Biochemist: An arginine sits in the middle of three consecutive basic residues on our target, DNA-3-methyladenine glycosylase II from Alphaproteobacteria. What does such a surface want from a 76-residue minibinder?

The target is: MSKLFKLTMLQAIDELGKLDSDIKRAIADYGYPSDRMMPPTFETIARIIIGQQISRQVAEALWKRLEEQQLTSAQHIHKLDPDRLMQVGLSRRKSEYIIGIAQAITDASLDLNWLAQQDGKAIQVHLTSYRGVGIWTADNFRLFALQDFDAWPGGDLALQEAMKTLKELPARPTNAEMSYLSQTWSPYRGAGALMLWHLYAKTRRNGQPI

The starting binder is: GLSDEEKEKLLRKLNGVEDLLFPAYFLSIYAIEKIAAKRGVNADEDPKFKRLKELVYEIFNAGMKKVEEARKIVRQ

The predicted pose of the binder on its target:
Amino acid sequence: MSKLFKLTMLQAIDELGKLDSDIKRAIADYGYPSDRMMPPTFETIARIIIGQQISRQVAEALWKRLEEQQLTSAQHIHKLDPDRLMQVGLSRRKSEYIIGIAQAITDASLDLNWLAQQDGKAIQVHLTSYRGVGIWTADNFRLFALQDFDAWPGGDLALQEAMKTLKELPARPTNAEMSYLSQTWSPYRGAGALMLWHLYAKTRRNGQPI
Amino acid sequence: GLSDEEKEKLLRKLNGVEDLLFPAYFLSIYAIEKIAAKRGVNADEDPKFKRLKELVYEIFNAGMKKVEEARKIVRQ
Repeated sequence: MSKLFKLTMLQAIDELGKLDSDIKRAIADYGYPSDRMMPPTFETIARIIIGQQISRQVAEALWKRLEEQQLTSAQHIHKLDPDRLMQVGLSRRKSEYIIGIAQAITDASLDLNWLAQQDGKAIQVHLTSYRGVGIWTADNFRLFALQDFDAWPGGDLALQEAMKTLKELPARPTNAEMSYLSQTWSPYRGAGALMLWHLYAKTRRNGQPI
Repeated sequence: GLSDEEKEKLLRKLNGVEDLLFPAYFLSIYAIEKIAAKRGVNADEDPKFKRLKELVYEIFNAGMKKVEEARKIVRQ
């Protein structure tokens, strides 16, 4: 897919609906997900790191505390001792990860604008070289911050449960089966992930969307 | 003994436990202090609010000690 003619989220989802009638039916039944695209900034990658292993609600509460204390820019964060971010409620590991990214941005070894111009694999390889950025974090950045609607965040249990529902499968697919099931969605696999998360939220009692 | 892959998986799970303990502690302390302030009392001086903060800290401290004990077992 050419990056020169980038689709909107809604356009990417509509194109996927042309490829897969179950997706088209889910759009008709549940509508579109809300637009949660973010700019390709330090703040965005920091928010994704904060969200590792915890609910969206807890991550949003932590981010709000960071905003209240004006601790959201790389320029403010790169010189900090991890203890300062821990006082907000971040673990030492996440505090160290976020400070490391802030240092890389301020010394220009990580150039997010340049990175946004690379292909998805190169972006993933570059981002995962940083401590605390795994494939899940890198692919979420590609999808939400770079609008790469073919980025596929593997290993996500909500996606697996939603695929089971969407395709009326007898069991939740494994990660390998998810790769097989989603391959026909290319080049809109990320749009598929957005619809799956939307379906998960709409069909779960007491659940929260991403 | 555990394989390297099994150790890595278990350590990631323990990191997740720690990642929940920190916000549980700090957000709970914040909520206790906000409620006390709304009632016109200092949470560090009122015996009931002070005791609640102490119990939240004790839960956090015990949890962090158990996470570290579990890490030692995984790394053996």

Structural biologist: That arginine is the target's R93. The structures and binding changes here are all computed, with nothing measured at the bench.

Biochemist: For tighter binding, is it worth making D to E at position 19 with P to L at position 23, in the binder's first helix?

Structural biologist: No, it is predicted to bind worse. Neither this mutant nor the start docks reliably, so contacts cannot say why. The start remains the working design.

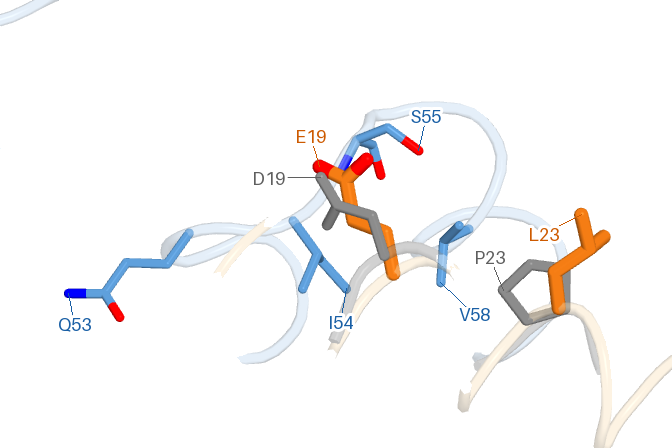
D to E at position 19 and P to L at position 23, old binder overlaid on the new pose, with old side chains gray, new ones orange and target Q53, I54 and V58 blue. These views use one predicted model apiece and draw its polar contacts as dashes; a bond that most other predictions lack is treated as absent in the text.

Biochemist: Are E to L at position 18 and F to E at position 22 tolerated?

Structural biologist: No, predicted affinity drops. Again there is no trustworthy placement to interpret.

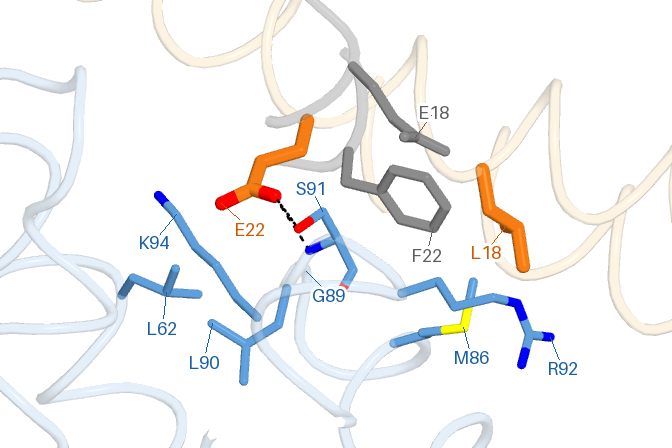
E to L at position 18 and F to E at position 22, with target M86, L90 and S91.

Biochemist: Y to R at position 25 with F to G at position 26: keep or toss?

Structural biologist: Keep; modelled binding improves, and this becomes the working design. The binder now has a defined position, with its R25 hydrogen-bonding to the backbone of target M86, and its G26 backbone to target R65. Shedding aromatic bulk may let the helix approach, though neither swap can take sole credit.

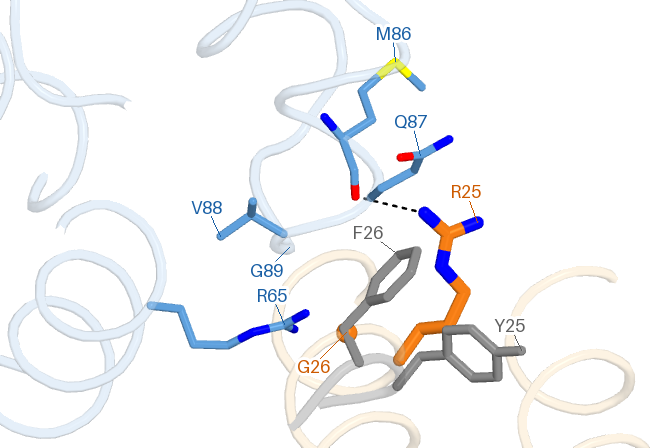
Y to R at position 25 and F to G at position 26, with target R65 and M86.

Biochemist: How does G to Q at position 16 with F to E at position 22 stack up against that?

Structural biologist: Far behind in the predictions, with no dependable pose. Binder G16 only grazes target Q53 and R93, while F22 rests against target M86, L90 and S91. A carboxylate probably suits that partly greasy patch poorly, but the glutamine may also contribute.

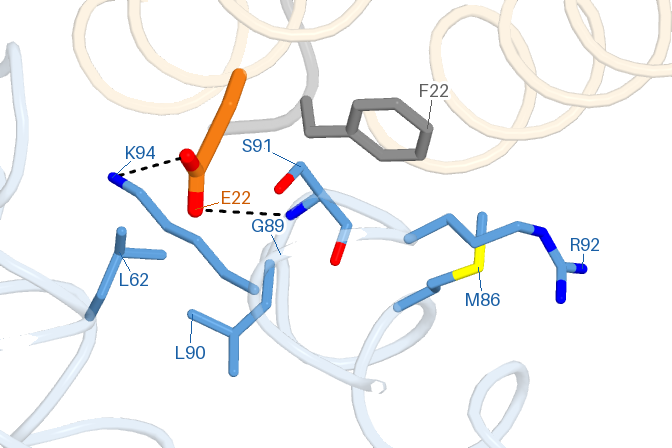
F to E at position 22, with target M86, L90 and S91.

Biochemist: Does L to I at position 20 with F to E at position 22 reduce affinity?

Structural biologist: Yes, computed affinity falls sharply, and docking becomes uncertain. The swaps alter both the leucine touching target I54 and the ring against target M86, so their effects cannot be separated.

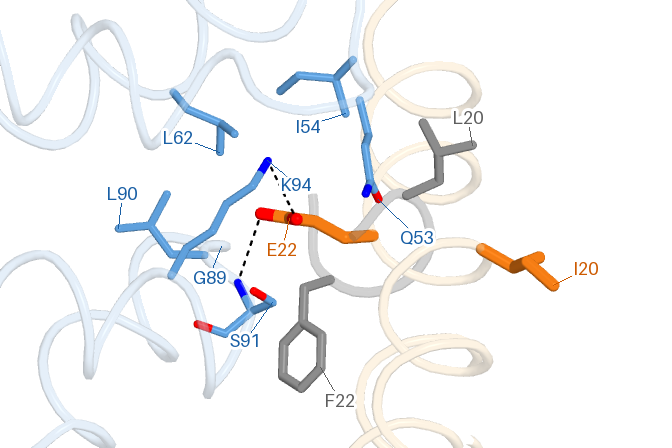
L to I at position 20 and F to E at position 22, with target I54, L90 and S91.

Biochemist: What affinity change is expected from F to Y at position 22 with R to D at position 25?

Structural biologist: A large predicted decrease, without a clear pose. Aspartate cannot donate a hydrogen bond to the target's M86 backbone as arginine does, and tyrosine adds a hydroxyl to a packed ring. Either could be costly.

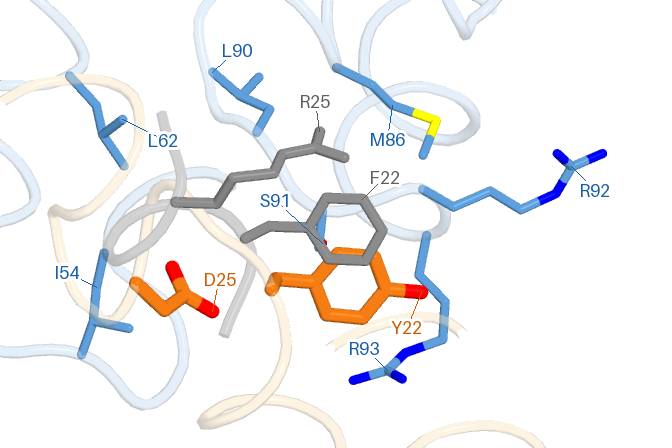
F to Y at position 22 and R to D at position 25, with target M86, L90 and S91.

Biochemist: Is D to H at position 19 worth synthesizing?

Structural biologist: No, it is expected to bind far worse. Binder D19 hydrogen-bonds to target S91, forms a salt bridge with R93 and lies against K94. Histidine lacks the negative charge, which may be why this mutant finds no settled position.

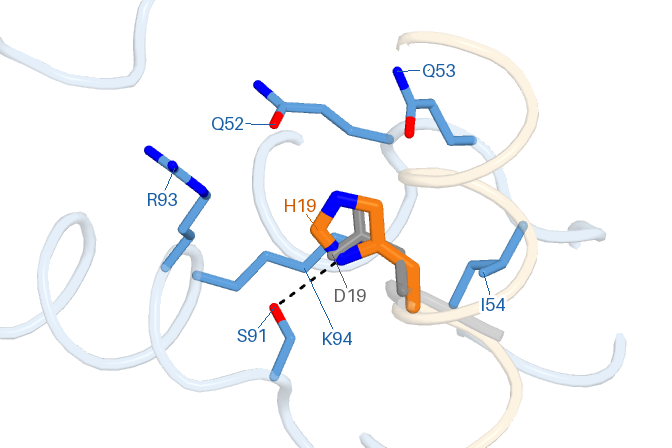
D to H at position 19, with target S91, R93 and K94.

Biochemist: Can the binder tolerate E to R at position 18 with Y to E at position 30?

Structural biologist: No, modelled affinity plunges and the pose is unreliable. Binder E18 pairs with target R93, which arginine would likely repel. Binder Y30 leans on target R65 and hydrogen-bonds to E68, where glutamate would bring two acids together. Both swaps are suspect.

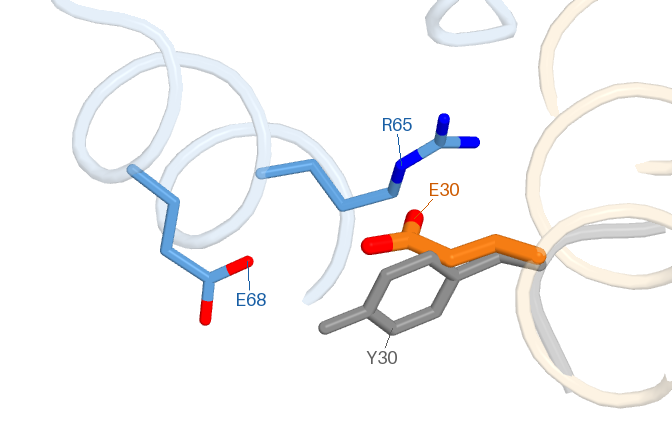
Y to E at position 30, overlaid on the earlier pose, with target R65 and E68.

Biochemist: R to D at position 12: keep or toss?

Structural biologist: Keep; predicted binding improves greatly, giving a new working design. The arginine only brushes target Q53, whereas D12 hydrogen-bonds to it through both backbone and side chain. A short acceptor apparently suits that loop glutamine, outweighing the loss of the bond between binder G26 and target R65.

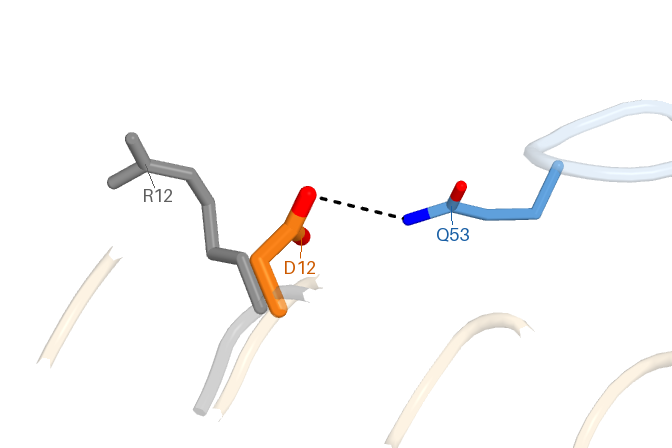
R to D at position 12, with target Q53.

Biochemist: How does N to M at position 15 with D to P at position 19 compare?

Structural biologist: Far behind on computed binding, with no convincing placement. Binder N15 lies along target R93 and hydrogen-bonds to it, and D19 now makes salt bridges to both target R93 and K94. The swaps remove those polar side chains, and proline may also distort the helix.

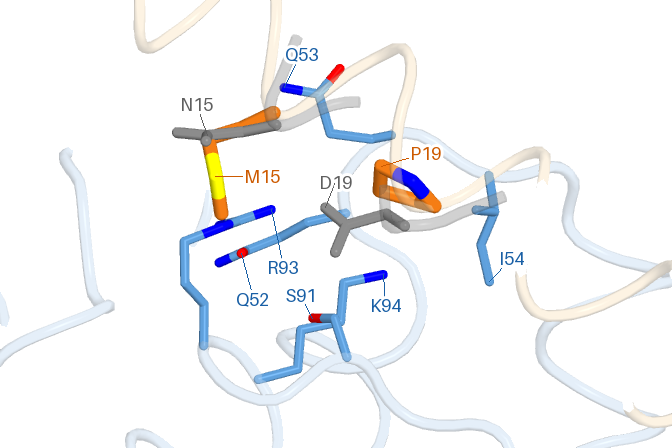
N to M at position 15 and D to P at position 19, overlaid on the earlier pose, with target R93 and K94.

Biochemist: Does G to R at position 16 with F to D at position 22 weaken binding?

Structural biologist: Yes, heavily in the model, and the pose is undetermined. Aspartate presumably cannot replace the ring against target M86, G89, L90 and S91, while arginine would add bulk and positive charge near target R93.

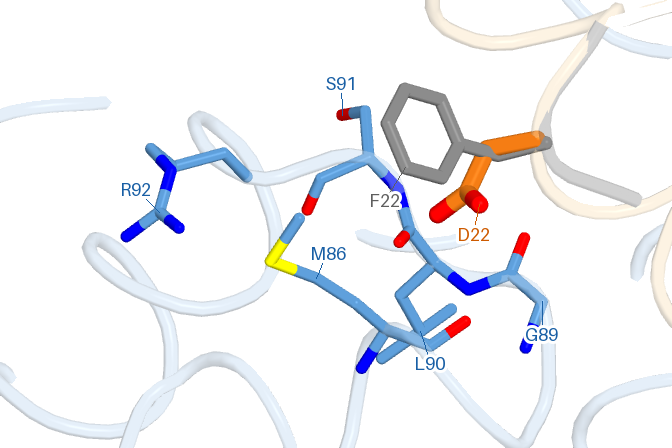
F to D at position 22, overlaid on the earlier pose, with target M86, G89, L90 and S91.

Biochemist: What should I expect from P to Y at position 23 with R to V at position 25?

Structural biologist: A steep fall in predicted affinity, and no reliable docking. Binder P23 nestles against target V58 and L62, where tyrosine may not fit, and valine's side chain cannot bond to the target's M86 backbone.

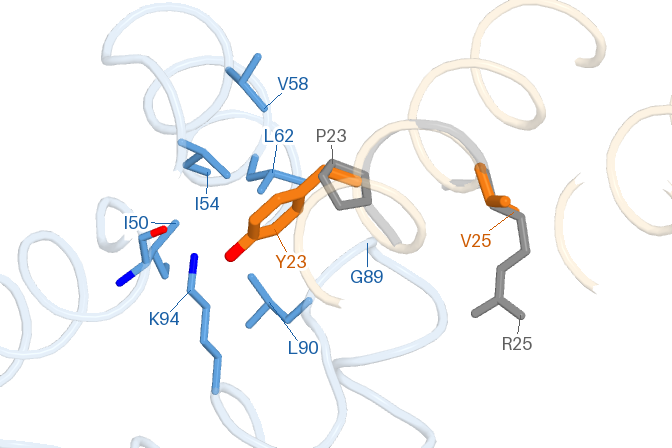
P to Y at position 23 and R to V at position 25, overlaid on the earlier pose, with target V58 and L62.

Biochemist: Is L to N at position 20 with P to A at position 23 worth making?

Structural biologist: Likely yes; it is predicted to bind better and becomes the working design. Position 20 trades contact with target I54 for a hydrogen bond to the Q53 backbone. Binder A23 loses target V58, keeps L62 and gains a backbone-to-backbone bond with G89, plausibly because alanine has the amide hydrogen that proline lacks. Either swap could drive the gain.

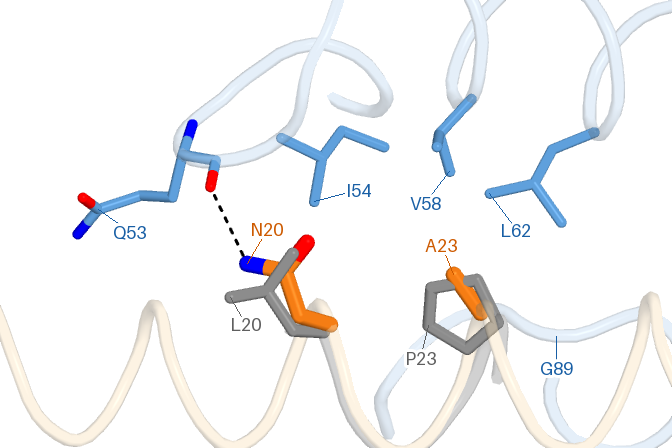
L to N at position 20 and P to A at position 23, with target Q53, L62 and G89.

Biochemist: Is A to M at position 23 tolerated?

Structural biologist: No, the computed affinity loss is large. Methionine keeps the contacts with target L62 and G89 and adds V58, yet binder D12 and N20 lose their hydrogen bonds to target Q53. The longer side chain seems to shift the helix, gaining local contact at a cost elsewhere.

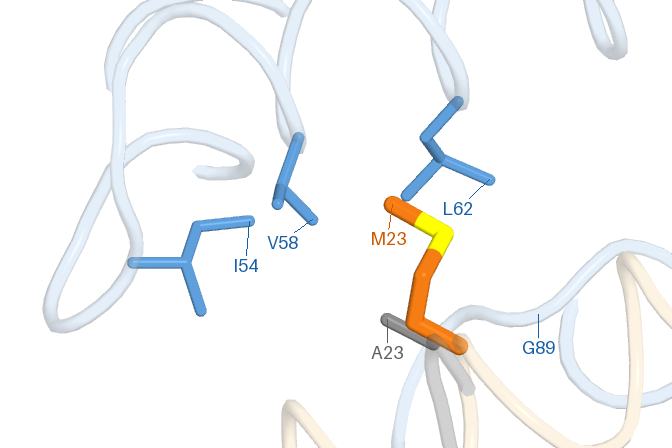
A to M at position 23, with target V58, L62 and G89.

Biochemist: D to P at position 19 with A to L at position 23: keep or toss?

Structural biologist: Toss; modelled binding is much worse, with no credible pose. Proline removes the charge facing target R93 and K94, and leucine may crowd alanine's place beside target L62 and G89.

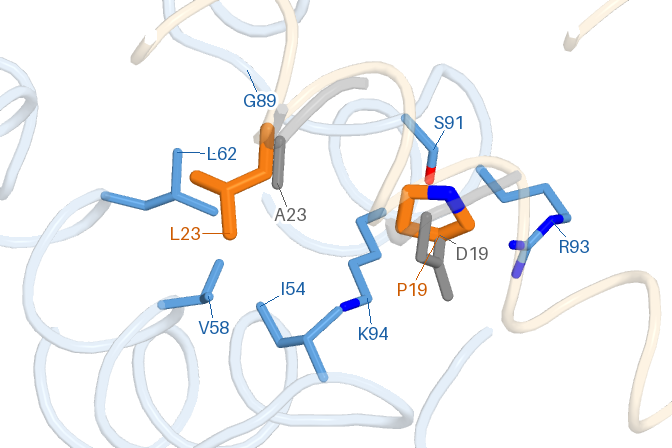
D to P at position 19 and A to L at position 23, overlaid on the earlier pose, with target L62, R93 and K94.

Biochemist: Where does D to K at position 12 with G to F at position 26 stand?

Structural biologist: Far behind the working design in predicted binding. Lysine scarcely reaches target Q53, forfeiting aspartate's hydrogen bonds. Binder G26 has regained its backbone bond to target R65 in the working design; F26 instead presses against target R65, Q87, V88 and G89, and binder R25 loses its bond to target M86. The added packing apparently cannot repay these losses.

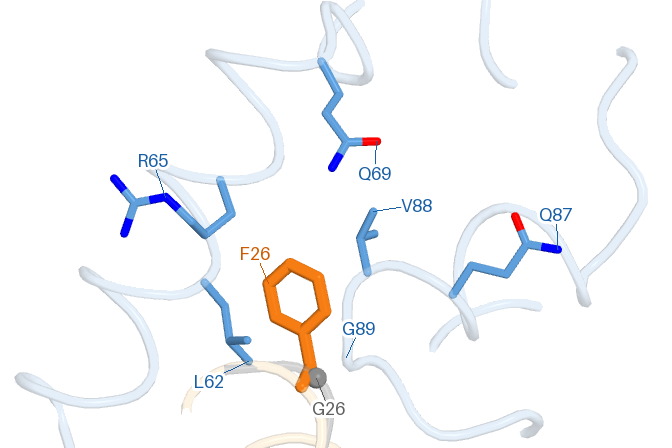
G to F at position 26, with target R65, Q87, V88 and G89.

Biochemist: Does D to M at position 19 lower affinity?

Structural biologist: Yes, expected affinity drops steeply, and the placement becomes doubtful. Methionine cannot reproduce aspartate's salt bridges to target R93 and K94 and is a poor partner for S91, which probably explains it.

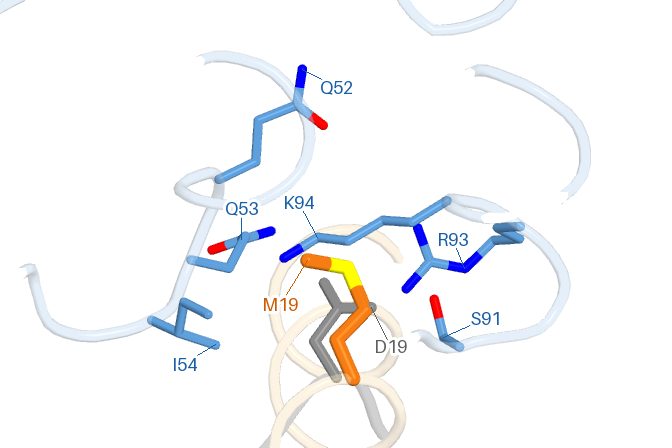
D to M at position 19, overlaid on the earlier pose, with target S91, R93 and K94.

Biochemist: Which design ranks best overall?

Structural biologist: The one carrying D12, N20, A23, R25 and G26, predicted to bind far better than the start, with a confidently modelled interface.

Its sequence is: GLSDEEKEKLLDKLNGVEDNLFAARGLSIYAIEKIAAKRGVNADEDPKFKRLKELVYEIFNAGMKKVEEARKIVRQ

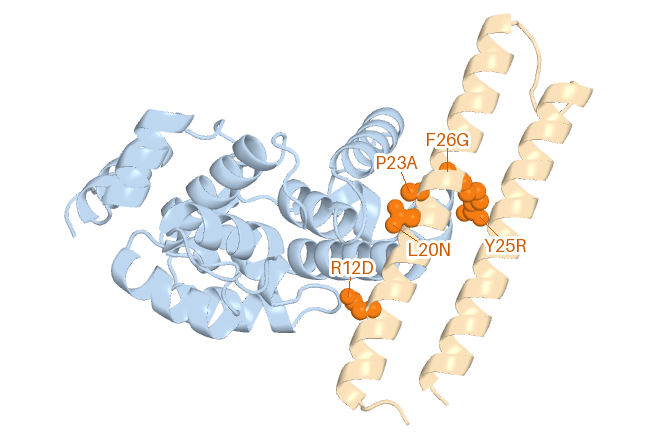
The whole final complex, with the target pale blue, the binder pale orange and side chains that differ from the start as orange spheres.

Biochemist: So what does this target want?

Structural biologist: The predictions favor one helix presenting acidic and polar groups to the target's basic stretch and Q53 loop. Binder D19 meets target S91, R93 and K94, supported by N15 and E18 at R93, while binder D12 and N20 hydrogen-bond to target Q53. Farther along, they favor phenylalanine at 22 against target M86 and L90, small residues at 23 and 26, and arginine at 25 reaching the target backbone. Binder L27, never varied, covers target A61, L62 and R65, and binder Y30 meets R65 and E68.

Single swaps give the firmest support to aspartate at 12 and 19 and alanine over methionine at 23; the rest relies on paired swaps or contacts. For predicted binding, avoid losing the charge at 19, acids at 22, basic residues at 12, and bulk at 23 or 26, even when that bulk adds contacts.